# Changing an antibody Fv against a Cellulomonas MarR-family regulator

The target is a MarR-family transcriptional regulator from Cellulomonas: MTTDADRSLAGDLTVTLHHLVDVVAEYADDVLTRRHGVTFSQYVFLHVLADLDHPDVTSLARCLRVTKAAVSKRVGGFVDAGWVRTLDDPSHGRRVLLELTDTGRRLVDHARADLEEDLAAAYGATPGVDPRTLHGDLTTLLDSMRAALGTRVPGSPLV

The starting Fv, with heavy and light chains each numbered sequentially: VH: EVQLVQSGAEVKKPGESLKISCKGSGYDVLIYLIGWVRQMPGKGLEWMGMINLNMGNTRYSPSFQGQVTISADKSITTAYLQWSSLKASDTAMYYCARLPVPSELDTEHPWGQGTLVTVSS VL: DIVMTQTPLSSPVTLGQPASISCRSSQSYPDFLALMYFSWLQQRPGQPPRLLIYKGSRRASGVPDRFSGSGAGTDFTLKISRVEAEDVGVYYCMQDHKNGITFGGGTKVEIK

The predicted pose of the binder on its target:
């Protein structure tokens, strides 16, 4: 049975989760811009590209949950920056594959190390919160909400 | 390894323009920011601003905003510091450096050798 | 504006004796964040500055273990356990902030 207190808490929890995601993203953006002059959005793009192992535009757009046009525009800028290059894929209808350059790989590796160290320090310094327990609880909730939507866990490299 | 090599000393008169350079070498120079630091004779260090060599985006100290221009040519891995009209008070040593502070993966954080700019009438 | 205040301005030290340099930031951060953004630089006579300590307490490459850094909140300390002749120079604290970088005024270490 759901009480008025339970309904109020569910609303509060939902708002808190939304704000937490926004604040963590803003924090990550600050770390990356001050260390490397890149945004968190740019880092996520490059990191996902690396994880997918020579994706085409369609695969990358699906994993990033953006349009193919948005991916193509972003790729152009990264090619100009010397972080990404294109490859021909003659095996399947002349589509274009994407990969990180050596410089792009090094950017992703260093940015990841900096961001993970900073976030680990921030999470570990939070009084009364154990990051391992929190991660477990959030993962359980995430799985439950995915099941409720009828969304299976993706077979893609990015969850 | 990353090295930063600056252009040579300059002797100028008030009102003249000047552009000094900081050339990076090594393949990691393109993933970090390059900062400019002023040291007036007998004084401490002052942060002027910094630039991403690849993207060209800059950030200026409020004290130097509008007073200098920071730019880059990524094809030759070079950052620039430029004055449109020098003043005698611009007499100083100017350093380029990799700023901000490095990660554990990168153990080197070079400073250029400095460029002495002397402005006198 | 953020100000980094170093004390002392000058530290004459007998060879082999310890030296201690303090830096105070006008900007308060949580302790973990203050350390993550805090560094010490060394400038030997006639040379450019070099990174000595980063993230509050980590020695840069090639820095001997007689140098140590510590701090919390707004107060940071650099210690040299046994001063050697090569340690003569000016030491600067440095802190990253969202809006840029701030240096301390410098502390001159010299042999008396």

Every structure and effect described here comes from computational prediction, not measurement.

## Step 1: heavy N52R, light Y37L and light R58S

When heavy N52R, light Y37L and light R58S are introduced, the predicted complex is weaker, so the starting design remains the incumbent. Originally, heavy N52 hydrogen-bonds to the backbone of target H36, light Y37 rests against target R34, and light R58 forms a salt bridge with target E117. The variant cannot be placed reliably, leaving the cause unresolved.

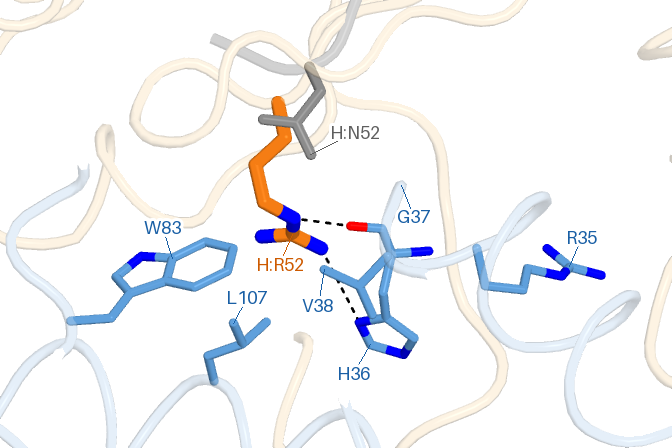
Heavy N52R near target H36, G37 and W83, with the old side chain gray, the new one orange and target residues blue. The close-ups each come from a single predicted structure, whose polar contacts are dashed; the discussion ignores those that don't recur across predictions.

## Step 2: heavy L99R

Heavy L99R, when placed in the incumbent, shifts predicted binding unfavorably and is dropped. This CDR-H3 leucine has no consistent target contact, and the arginine variant has no dependable pose, so contacts cannot explain the decline.

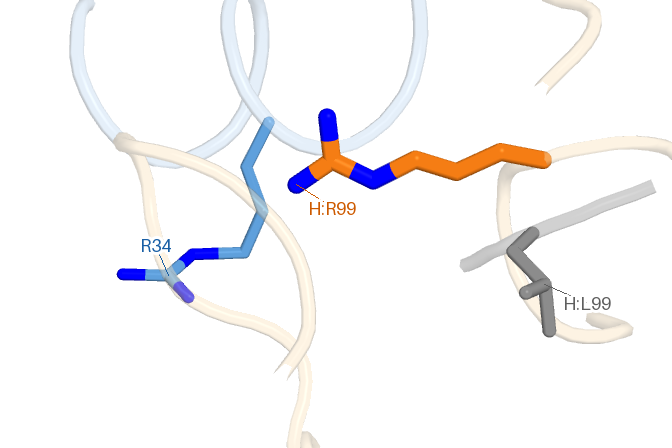
Heavy L99R, shown with target R34.

## Step 3: heavy N54G and E104P

The affinity prediction for heavy N54G with E104P is a large improvement, and the pair is carried forward. In CDR-H3, heavy E104 lies near target E117, placing two negative charges together. Proline removes that charge and packs against target A113, D114 and E117. In CDR-H2, glycine gives up most of the asparagine's contact with target W83. Relief of repulsion plausibly contributes, although neither change is tested alone.

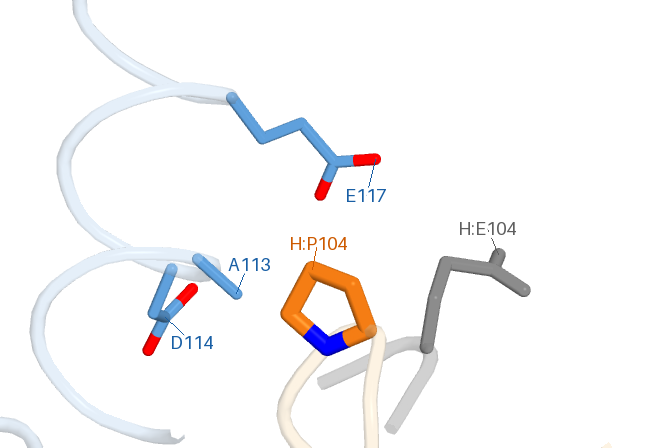
Heavy E104P beside target A113, D114 and E117.

## Step 4: heavy G54M and light H97E

In silico, the variant with heavy G54M and light H97E has affinity on par with the incumbent, which stays. Methionine adds packing on target A81, while light position 97 only grazes target R34 with either side chain. Elsewhere, heavy L30 gains contact with target T103, and heavy N52 loses its bond to the target H36 backbone. These gains and losses may cancel.

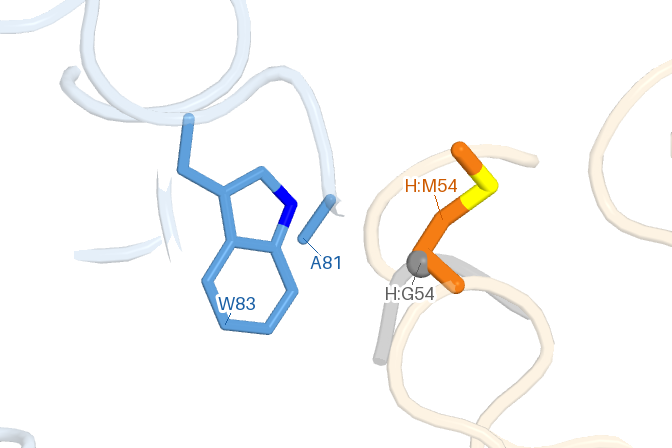
Heavy G54M beside target A81 and W83.

## Step 5: heavy M55L and P100L

The predicted affinity conferred by heavy M55L and P100L roughly equals the incumbent's, and neither is kept. Heavy M55 reaches target F78, A81 and W83, whereas leucine retains only the tryptophan. Heavy L100 merely brushes target R34 and R35, against which proline packs. The lost packing appears to matter little in this background.

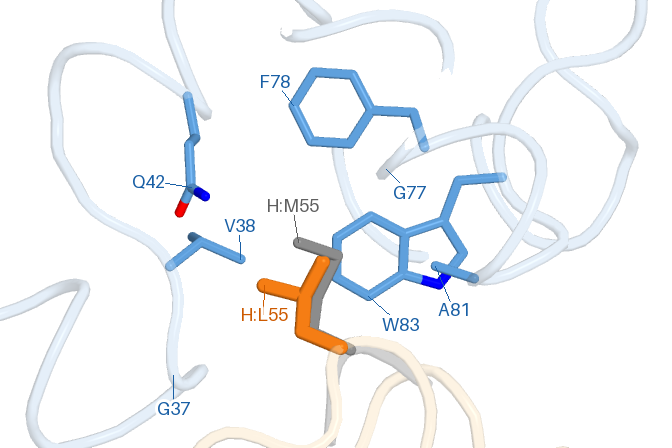
Heavy M55L with target F78, A81 and W83.

## Step 6: heavy N52Y, M55I and P104M

When heavy N52Y, M55I and P104M are introduced, the modelled complex is far weaker, and the incumbent stands. Tyrosine trades the hydrogen bond to the target H36 backbone for one to that of target T33. It also lies against target H36 and G37, while heavy L33 loses both contacts and heavy N57 loses its bond to target G37. The large ring may be displacing its neighbours.

Heavy I55 keeps only target W83, and heavy M104 still contacts target A113, D114 and E117. The three effects cannot be separated.

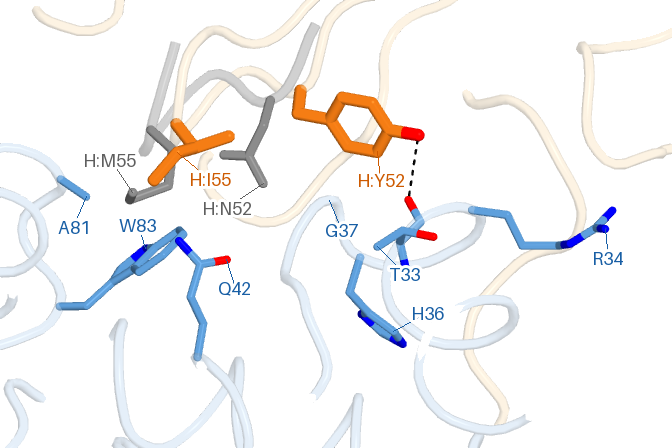
Heavy N52Y and M55I with target T33, H36, G37 and W83.

## Step 7: heavy N52L and light F32I

Heavy N52L and light F32I, when placed in the incumbent, shift predicted binding favorably, and both are adopted. Leucine exchanges the bond to the target H36 backbone for packing on target G37 and W83, suggesting that a medium-sized hydrophobic group suits this site. Light I32 keeps target A121 but loses A122 and A125. Light D96 also gains a salt bridge with target R35, so the benefit may be partly indirect.

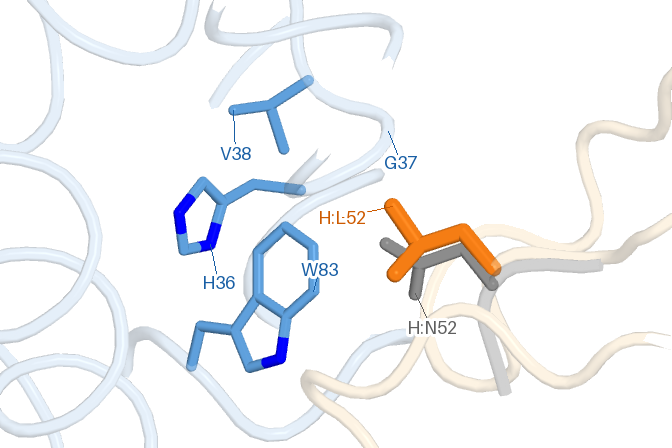
Heavy N52L near target H36, G37 and W83.

## Step 8: heavy L53P, heavy M55N and light I32F

In silico, affinity improves with heavy L53P, heavy M55N and light I32F, making this variant the incumbent. The restored light F32 again covers target A121, A122 and A125, whose small methyl groups offer a natural surface for a flat ring. Heavy N55 loses target F78 and A81, keeps W83, and hydrogen-bonds to the G37 backbone. Heavy position 53 has no stable target contact before or after, though proline could stiffen CDR-H2. Any of the three may contribute.

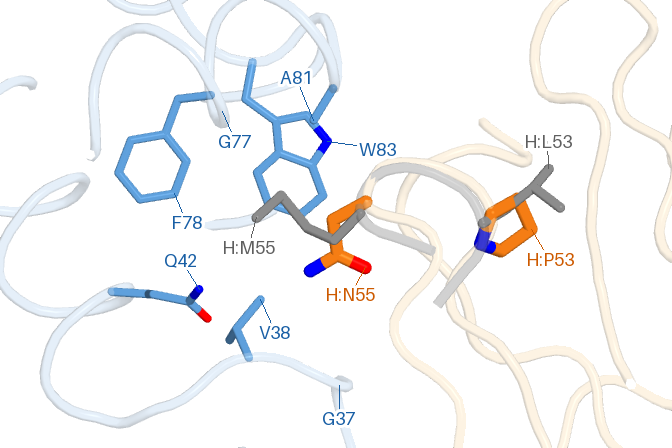
Heavy M55N and L53P with target G37, F78, A81 and W83.

## Step 9: heavy L30T

The predicted affinity conferred by heavy L30T exceeds the incumbent's, and the change is kept. Leucine in this CDR-H1 position only skims target A81, W83 and T103, whereas threonine hydrogen-bonds to target W83. Because the change stands alone, the gain belongs to it. A defined polar contact probably outweighs both the loose hydrophobic ones and the packing that heavy D28 loses on target R106.

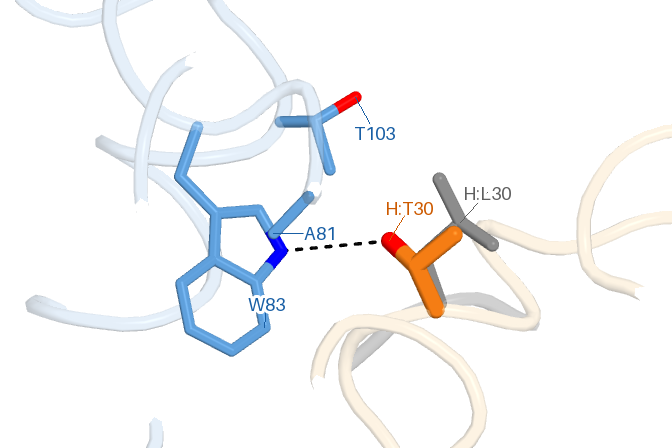
Heavy L30T with target A81, W83 and T103.

## Step 10: heavy D28Q and S103R

When heavy D28Q and S103R are introduced, the predicted complex is weaker, and both are discarded. Glutamine hydrogen-bonds to target T103 and R106 but cannot reproduce aspartate's salt bridge to the latter. Arginine replaces serine's bond to the target H110 backbone with one to target H36. Heavy Y32 also loses its packing on target H110, and heavy V101 its backbone bond to target R35. Lost charge pairing or crowding by arginine could be responsible.

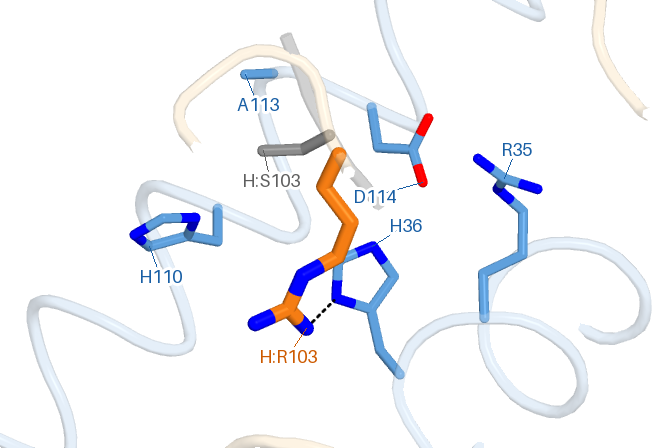
Heavy S103R with target R35, H36 and H110.

## Step 11: heavy G54N, heavy P100L and light Y37S

Heavy G54N, heavy P100L and light Y37S together shift predicted binding sharply for the worse, and none is retained. Light Y37 hydrogen-bonds to target Y27, R34 and D118, whereas serine scarcely reaches target R34 and R35. Heavy L100 preserves packing on target R35. Heavy N54 bonds to the target A81 backbone and lies against W83, but heavy T30 and I31 lose their contacts with that tryptophan. This step cannot show which disturbance matters most.

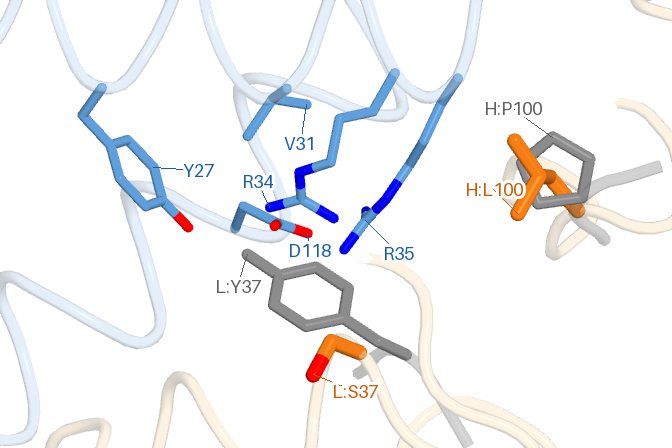
Light Y37S and heavy P100L with target Y27, R34, R35 and D118.

## Step 12: heavy L52V and light Y37N

The affinity prediction for heavy L52V with light Y37N is a large decline, so the incumbent stays. Valine still contacts target G37 and W83. Light N37 hydrogen-bonds to target R34 and R35 but no longer reaches Y27 or D118. Heavy L33 loses target G37, while heavy V101 and light D96 each lose a contact with target R35. The interface seems to rearrange, but these contacts do not clearly account for so large a drop.

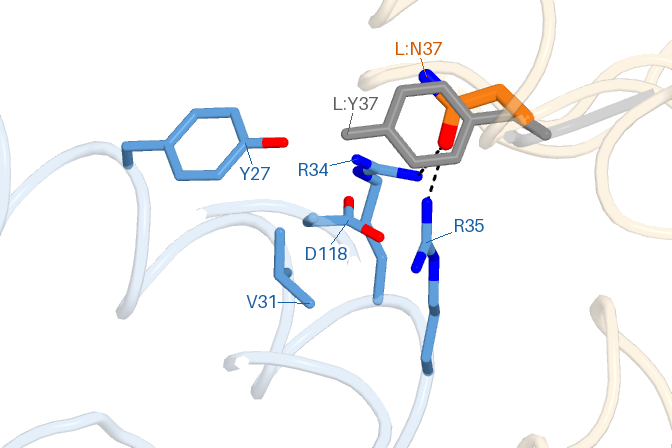
Light Y37N with target Y27, R34, R35 and D118.

## Step 13: heavy L99R

In silico, the heavy L99R variant's affinity declines relative to the present incumbent, and the change is again rejected. Leucine makes no lasting target contact, whereas arginine bonds to the target R34 backbone. However, heavy P100 and V101 lose their contacts with target R35, and heavy S103 loses its bond to target H110. Leucine may therefore support the shape of CDR-H3, a role worth more than one added hydrogen bond.

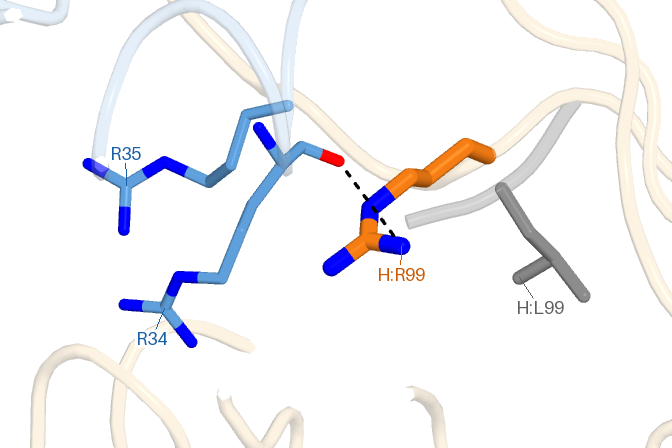
Heavy L99R beside target R34 and R35.

## Step 14: light Y37S

The predicted affinity conferred by light Y37S alone about equals that of the incumbent, which keeps its tyrosine. Serine forfeits the bonds to target Y27, R34 and D118, and heavy V101 loses its bond to target R35. In possible compensation, the light M36 backbone bonds to target R35, and light K55 pairs with target D118.

A residue with many contacts can thus be replaceable. The decline in step 11 appears to require the heavy-chain changes, by themselves or in combination with serine.

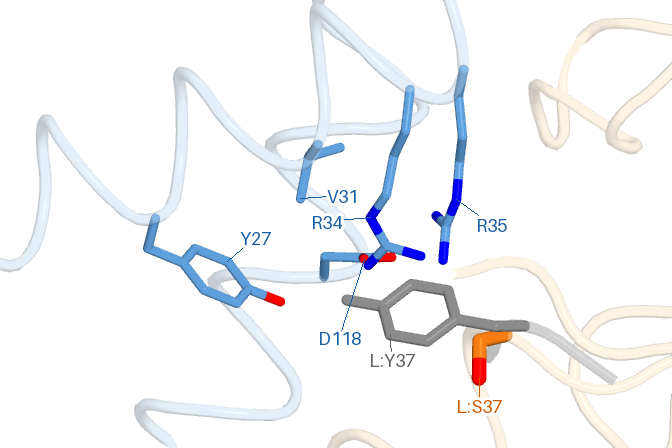
Light Y37S with target Y27, R34, R35 and D118.

## Step 15: heavy G54N, heavy N55L and light Y37S

When heavy G54N, heavy N55L and light Y37S are introduced, the computed complex is weaker, and the set is dropped. Light S37 behaves much as it does alone. Heavy L55 retains target W83 but lacks the amide that bonds to the target G37 backbone. As in step 11, heavy N54 settles against target A81 and W83, while heavy T30 and I31 lose the tryptophan. The repetition suggests that asparagine competes with CDR-H1. Size alone is an unlikely cause, since methionine is tolerated there in step 4, albeit in an earlier background.

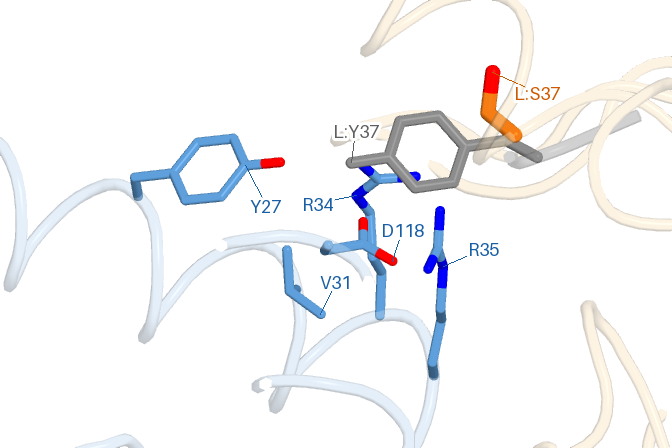
Light Y37S near target Y27, V31, R34, R35 and D118.

## Step 16: heavy D28T, light Y37E and light R58Y

Heavy D28T, light Y37E and light R58Y, when placed in the incumbent, make predicted binding far poorer and are not kept. They remove the charges that pair heavy D28 with target R106 and light R58 with target E117. Glutamate at light position 37 might also repel target D118. With no trustworthy pose for the variant, these explanations remain tentative.

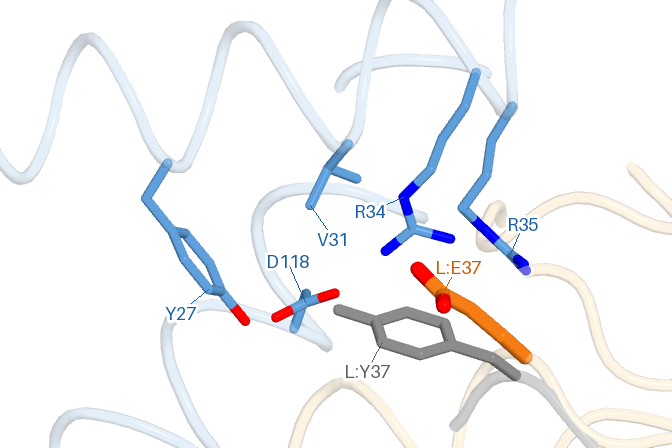
Light Y37E, laid onto the incumbent's pose, with target Y27, R34, R35 and D118.

## Step 17: heavy P104Y, heavy D106S and light R58H

The affinity prediction for heavy P104Y, heavy D106S and light R58H shows no clear departure from the incumbent, which is retained. Heavy S106 loses aspartate's bond to target H110, and light H58 loses arginine's salt bridge to target E117. Heavy Y104 gives up target E117, keeps A113 and D114, and adds packing and a hydrogen bond to H110. Its new contacts may offset the losses.

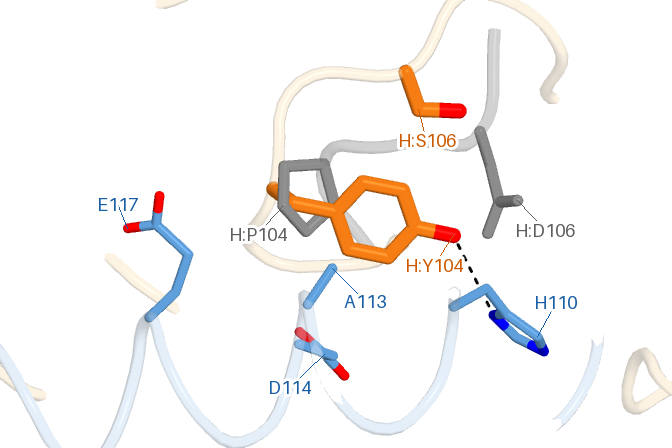
Heavy P104Y and D106S with target H110, A113, D114 and E117.

## The final design

The best design is the incumbent from step 9, predicted to bind far better than the start and modelled with a confident interface. It carries heavy L30T, N52L, L53P, N54G, M55N and E104P. The light chain ends unchanged because step 8 reverses light F32I.

Its sequence is: VH: EVQLVQSGAEVKKPGESLKISCKGSGYDVTIYLIGWVRQMPGKGLEWMGMILPGNGNTRYSPSFQGQVTISADKSITTAYLQWSSLKASDTAMYYCARLPVPSPLDTEHPWGQGTLVTVSS VL: DIVMTQTPLSSPVTLGQPASISCRSSQSYPDFLALMYFSWLQQRPGQPPRLLIYKGSRRASGVPDRFSGSGAGTDFTLKISRVEAEDVGVYYCMQDHKNGITFGGGTKVEIK

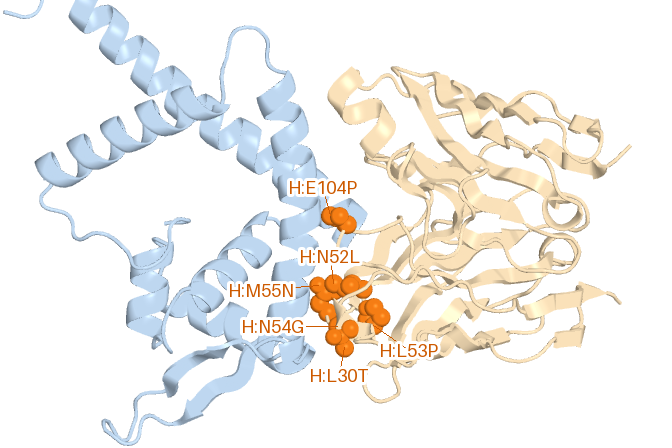
The whole final complex, with the target pale blue, the binder pale orange and side chains that differ from the start as orange spheres.

## What this target wants from a binder

Around target G37 and W83, the predictions favor compact packing with well-placed hydrogen bonds: threonine at heavy 30, leucine at heavy 52, glycine at heavy 54 and asparagine at heavy 55. Only the threonine's benefit is isolated.

Along the target helix from R106 to A125, they favor an acidic heavy D28 opposite R106, a small polar heavy S103 at H110, an uncharged residue such as proline at heavy 104 beside E117, and an aromatic light F32 over the alanine patch. Target R34 and R35 are held between CDR-H3, the acidic light D96 and light Y37, although serine can replace that tyrosine.

The predictions argue directly against arginine at heavy 99. From combined changes, they also caution against glutamate at heavy 104, asparagine at heavy 54, bulky tyrosine or arginine at heavy 52, and removing the charge at heavy 28. Throughout, they tend to disfavor side chains that gain contacts at the expense of their neighbours.